# Pairing a minibinder with the strands of a DUF4097 protein

A methionine at the very start of the target's chain offers a binder a flexible, nonpolar side chain to lean on. The target is a DUF4097 domain-containing protein from Oceanobacillus iheyensis, possibly just one domain of it. All structures and binding effects described here are computed, and none has been measured.

Target sequence: MTFDDVVGNITGKTKAGQITFANDHIDQSIQLETGHGKIVLETEQNPANAEFDVQTGSGKIDILGQYTGNTVIGNGENLIKLKTGAGSITIY

Starting minibinder, 87 residues: GPAARARYARIRRVTFDPADPEVFLAVPAPPDASLRVSAEGGRPVVEVVEAPAPPFSEEILRVGDRPFRVRHWREGNRFVIELRRLN

In silico complex, binder last:
Amino acid sequence: MTFDDVVGNITGKTKAGQITFANDHIDQSIQLETGHGKIVLETEQNPANAEFDVQTGSGKIDILGQYTGNTVIGNGENLIKLKTGAGSITIY
Amino acid sequence: GPAARARYARIRRVTFDPADPEVFLAVPAPPDASLRVSAEGGRPVVEVVEAPAPPFSEEILRVGDRPFRVRHWREGNRFVIELRRLN
Repeated sequence: MTFDDVVGNITGKTKAGQITFANDHIDQSIQLETGHGKIVLETEQNPANAEFDVQTGSGKIDILGQYTGNTVIGNGENLIKLKTGAGSITIY
Repeated sequence: GPAARARYARIRRVTFDPADPEVFLAVPAPPDASLRVSAEGGRPVVEVVEAPAPPFSEEILRVGDRPFRVRHWREGNRFVIELRRLN
């Protein structure tokens, strides 16, 4: 499932497959879950105010090349909640 | 002017994996917007368009020979979309 130029708060759930979300800025709340597959968030600018709540059953977590688990950036205003049963979670 | 109207009318889209058996999605629904459902490049696609919408929509979308049931409706300020592969 691929989001192209979607702004505002989103909620998404799939049983299988990769989830890709790409924008120049991620200044919004995002809740995405897949049973099996990778979750990839692509952004040109690092989120300024985000709380990352990320979970994988088996796989690696890489948040902006700097964090491997839950973290808060800035005031944490936007919740970015990502979950996969199996697969990696990458924000870059 | 025309440029300002083009910016205001930006289309948002979501592309789905045809191998995924079931997807649930909630996205923001601008006022006076509706959803267009289509098949593009062997994949189901949902786009936000400026058009009047029914309160509920259900259709069978064929992507190649694969049928998908696509249901969508508005809940407050969001579109809710359910996509299910039927075989």

The binder's first strand forms backbone hydrogen bonds with target T2 and D4, and its second with target T11, K13 and K15. Each step tests one replacement in the binder against the template, meaning the best design so far.

## Step 1: V14I

Binder V14, in the first strand, rests against target M1 and F3. With isoleucine, the modelled interaction gets stronger, and this variant becomes the template. I14 touches the same residues, so its extra carbon probably fills the nonpolar space better while keeping the branched shape that suits a strand.

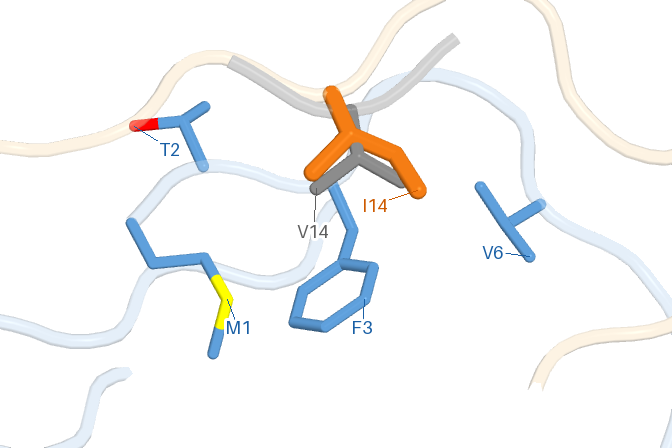
V14I near target M1, T2, F3 and V6, with the old side chain gray, the new one orange and target residues blue. Each close-up shows one of several predicted models, with close polar atoms joined by dashes; the text follows the consensus of the predictions, so the two can differ.

## Step 2: F79V

Binder F79, in the seventh strand, makes no lasting contact with the target. Valine comes out behind in the prediction and is dropped. It makes no contact either; losing the large ring may loosen the binder's own fold.

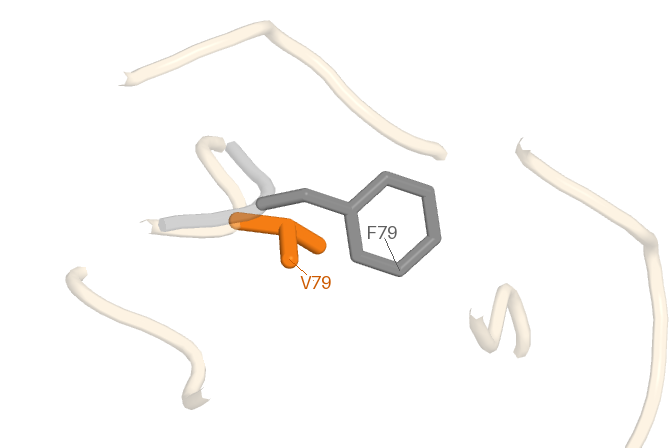
F79V, with no target residue close enough to draw.

## Step 3: I14R

Binder I14 lies against target M1 and F3. Arginine makes the design far less likely to bind, by the model, so isoleucine stays. The variant cannot be placed reliably on the target, plausibly because a long, charged side chain is costly to bury among nonpolar ones.

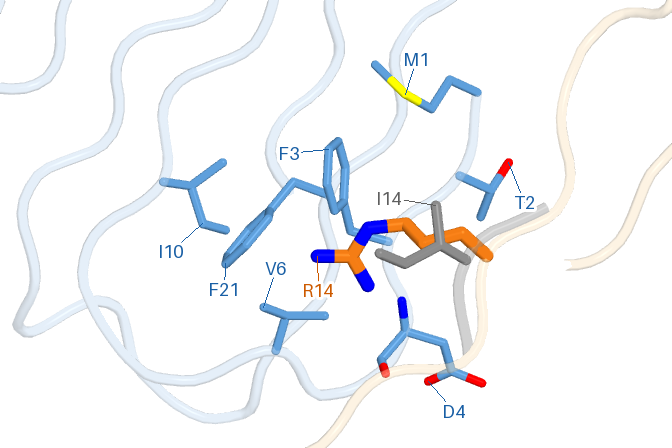
I14R laid onto the template's pose, near target M1, F3, V6 and I10.

## Step 4: P21L

Binder P21, in the loop between the first two strands, touches target K15. Leucine is expected to reduce affinity and is not kept. L21 only grazes target K15 and A16. Binder D20 trades its hydrogen bonds to their backbone for one to target M1, and binder L25 gains contact with target G12. Proline's rigidity probably helps aim D20.

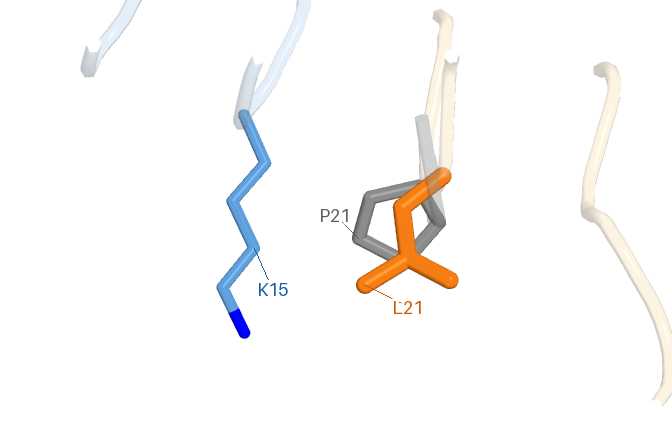
P21L beside target K15.

## Step 5: V23L

Binder V23, in the second strand, leans on target M1. The modelled interaction gets much weaker with leucine, and the template stands. L23 touches target T14 instead of M1, suggesting that the longer side chain does not fit where valine does.

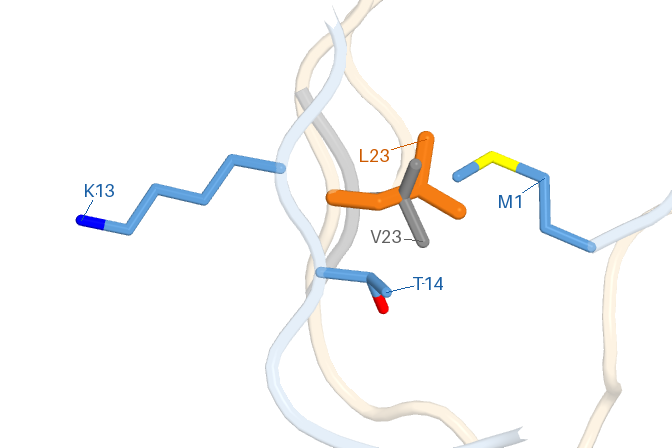
V23L near target M1, K13 and T14.

## Step 6: E22T

Binder E22, in the second strand, meets target K15 through a backbone hydrogen bond, packing and a salt bridge. Threonine leaves the prediction about level, and E22 is retained. T22 loses the salt bridge and packing but keeps the backbone bond and adds a hydrogen bond involving target T14. Backbone pairing seems to matter more here than charge.

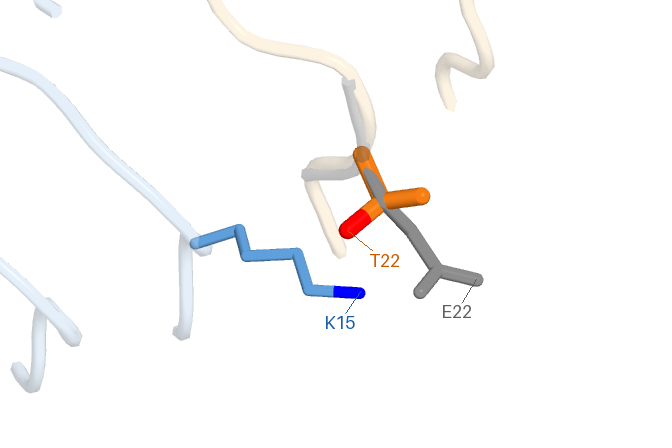
E22T beside target K15.

## Step 7: R10D

Binder R10, in the loop before the first strand, shares a backbone hydrogen bond with target V7. Aspartate comes out behind in the prediction and is set aside. D10 has no steady hold on the target, perhaps because it is short and repelled by the target's nearby D5.

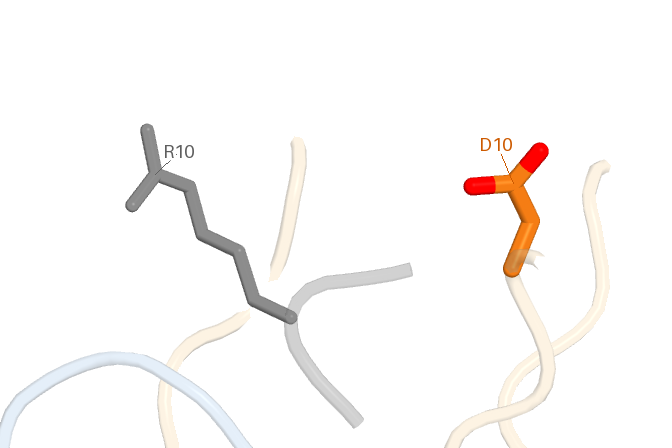
R10D with the template laid onto the new pose, and no target residue close enough to draw.

## Step 8: D20I

Binder D20, a loop residue, hydrogen-bonds to the backbone of target K15 and A16 and rests against A16. Isoleucine is expected to reduce affinity sharply, so D20 remains. No trustworthy arrangement of the complex emerges. A hydrocarbon side chain cannot accept hydrogen bonds, which likely removes an anchor for this loop.

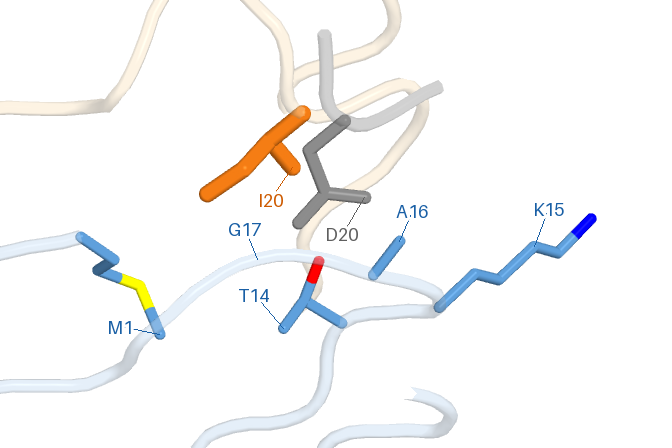
D20I near target M1, T14, K15, A16 and G17.

## Step 9: V27A

Binder V27, in the second strand, contacts target I10. With alanine the design is more likely to bind, by the model, and it becomes the template. A27 merely brushes target N9, while binder P28 gains contact with target V6. The smaller side chain may let this end of the strand settle against the target's loop.

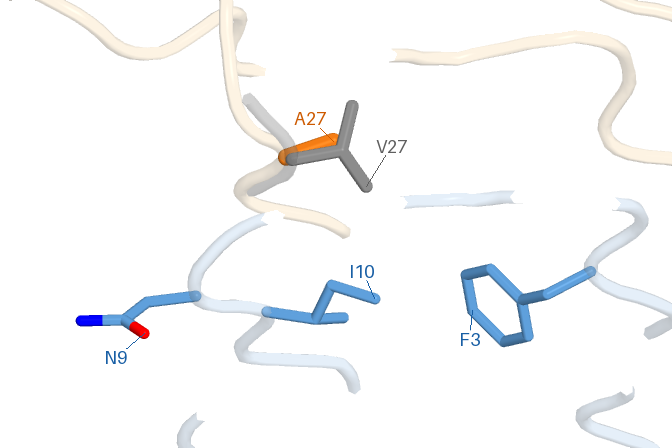
V27A near target F3, N9 and I10.

## Step 10: T15V

Binder T15, in the first strand, pairs its backbone with target T2. Valine falls far behind in the prediction and is discarded. The model cannot settle on a placement. Valine has a similar shape and the same backbone groups, so threonine's hydroxyl may matter, though the contacts do not show how.

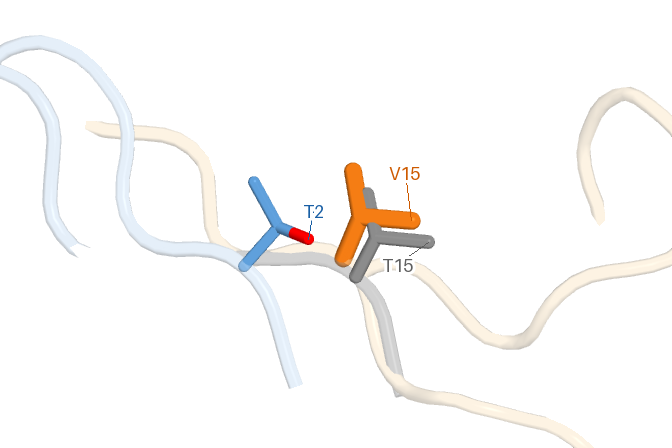
T15V beside target T2.

## Step 11: R10M

In the current template, binder R10 forms a salt bridge with target D5, and both touches and backbone-bonds to target V7. Methionine makes the modelled interaction much weaker and is not adopted. M10 only skims target D5, V6 and V7, and binder R12 loses its contacts with target D4 and D5. Arginine's charged head probably steadies this whole loop.

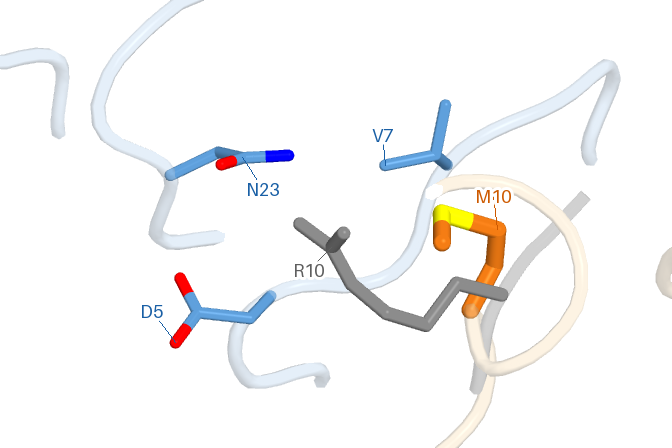
R10M near target D5, V7 and N23.

## Step 12: F16D

Binder F16, in the first strand, lies against target M1. By the model, the aspartate variant is far less likely to bind, and F16 stays. Its position on the target is uncertain. A small, charged group is presumably a poor substitute for a nonpolar ring beside methionine.

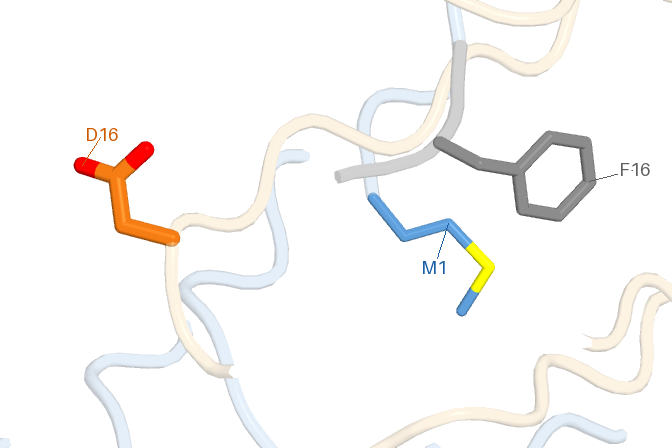
F16D laid onto the template's pose, beside target M1.

## Step 13: D17V

Binder D17, in a loop, makes only glancing contact with target M1 and G17. Valine is expected to cost a great deal of affinity, so the template is unchanged. The complex has no dependable pose. Such light contacts do not explain this; aspartate often stabilizes turns and may shape the loop carrying binder D20.

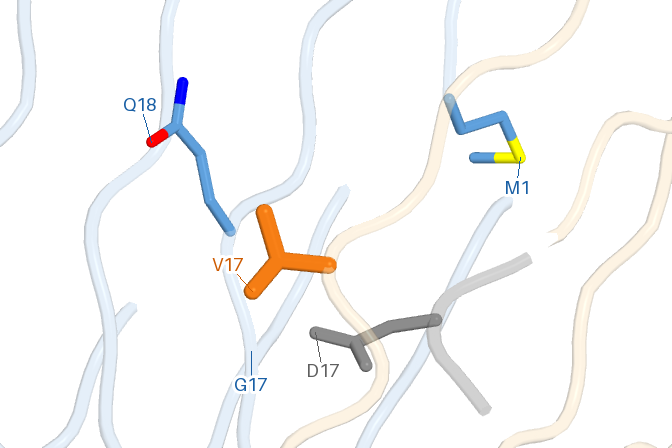
D17V near target M1, G17 and Q18.

## Step 14: I14V

Binder I14 now rests on target F3. Restoring valine puts the design far behind in the prediction, and isoleucine is kept. V14 touches target M1 and F3, but binder R10 loses its hold on target V7, and binder I11 on target V6. As in step 1, the larger nonpolar side chain seems to fit better, here perhaps also positioning the preceding loop.

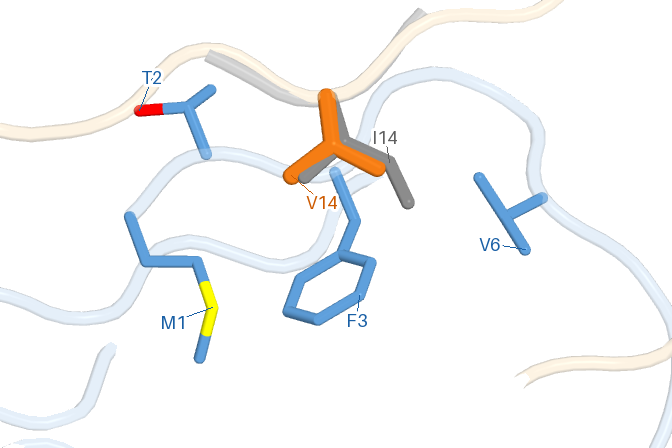
I14V near target M1, T2, F3 and V6.

## Step 15: R7K

Binder R7, in the first helix, has no regular contact with the target. Predicted affinity is essentially unchanged with lysine, and R7 stays. K7 also makes no steady contact, as might be expected of a like-charged swap outside the interface.

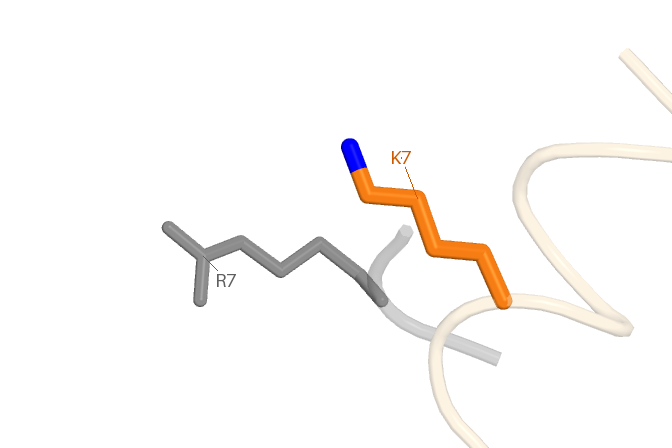
R7K with the template laid onto the new pose, and no target residue close enough to draw.

## Step 16: R10K

Binder R10 holds target D5 by a salt bridge and target V7 by packing and backbone bonding. With lysine, the modelled interaction weakens greatly, so arginine remains. K10 only brushes target D5, N23 and D24, and binder R12 again loses target D4 and D5. Positive charge alone appears insufficient. Arginine's longer reach and flat, hydrogen-bonding head may supply what lysine, methionine and aspartate all lack.

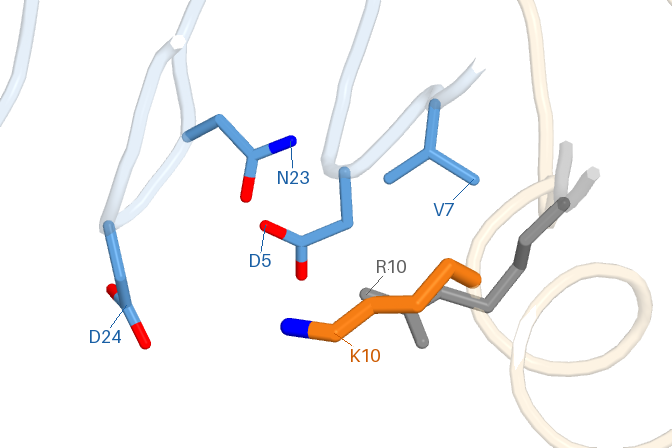
R10K near target D5, V7, N23 and D24.

## Step 17: F16H

Binder F16 covers target M1. Histidine comes out far behind in the prediction and is not carried forward. The model again finds no convincing placement. Taken with step 12, this suggests that the position needs a large nonpolar surface, which a smaller, polar ring cannot provide.

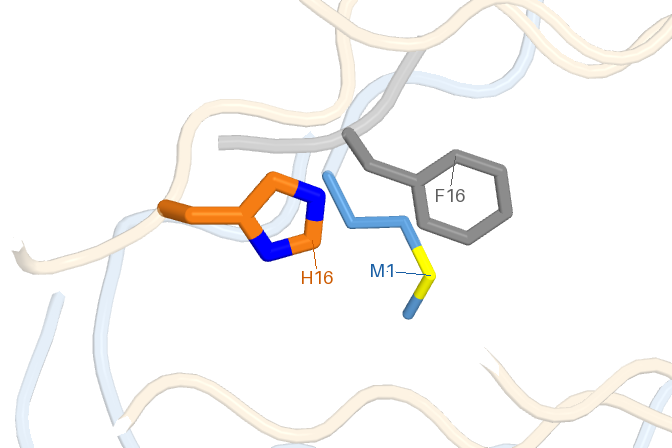
F16H laid onto the template's pose, beside target M1.

## Step 18: S38V

Binder S38, in the third strand, has no steady contact with the target. Valine is expected to enhance affinity, and the variant becomes the template. V38 makes no steady contact either, but binder I14 gains target V6 and binder F24 gains target T11 and K13, while binder P28 loses V6. Valine favors strands, so it may act indirectly by firming up the binder's sheet.

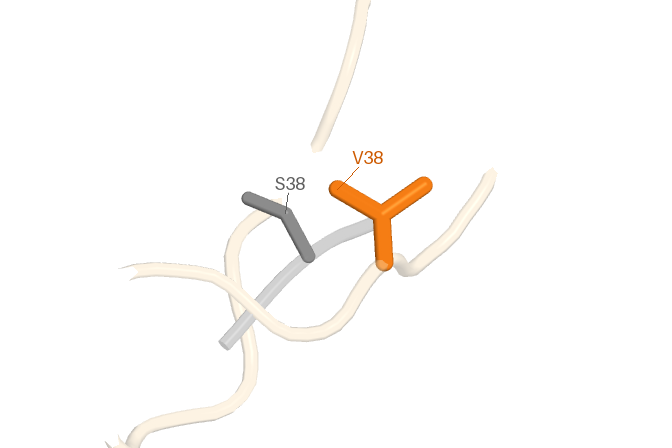
S38V, with no target residue close enough to draw.

## What this target wants from a binder

The best design carries V14I, V27A and S38V. It comes out far ahead of the start in the prediction, and its interface is modelled with confidence.

Final sequence: GPAARARYARIRRITFDPADPEVFLAAPAPPDASLRVVAEGGRPVVEVVEAPAPPFSEEILRVGDRPFRVRHWREGNRFVIELRRLN

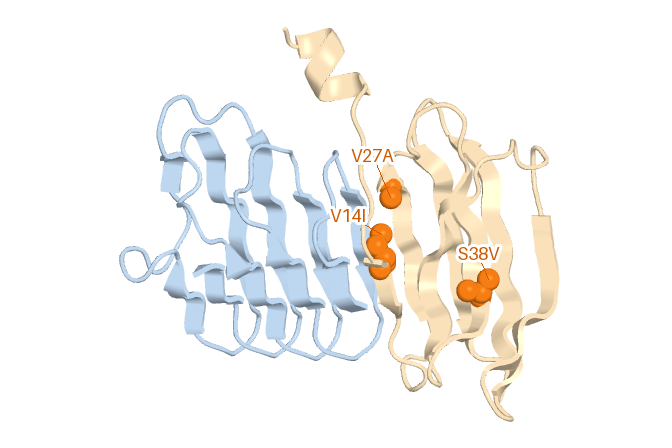
The final complex, with the target pale blue, the binder pale orange and the side chains that differ from the start as orange spheres.

The predictions favor backbone pairing along both target strands: binder R13 and T15 with target D4 and T2, and binder E22, F24 and A26 with target K15, K13 and T11. Nonpolar side chains of the right size accompany this pairing. Binder I14 meets target F3 and V6, while binder F16 and the compact V23 meet target M1.

At the ends, the predictions favor arginine at binder position 10, facing target D5 and V7, and aspartate at binder position 20, facing the backbone of target K15 and A16. Binder T15, D17, P21 and F79 are also worth keeping, along with a small residue at 27 and a strand-forming one at 38. Binder positions 7 and 22 tolerate the replacements tried.

The model argues against charged or polar side chains at binder positions 14 and 16, extra bulk at 23, and nonpolar substitutes at 15, 17 and 20. Even conservative swaps, such as lysine for binder R10, can carry a large predicted cost.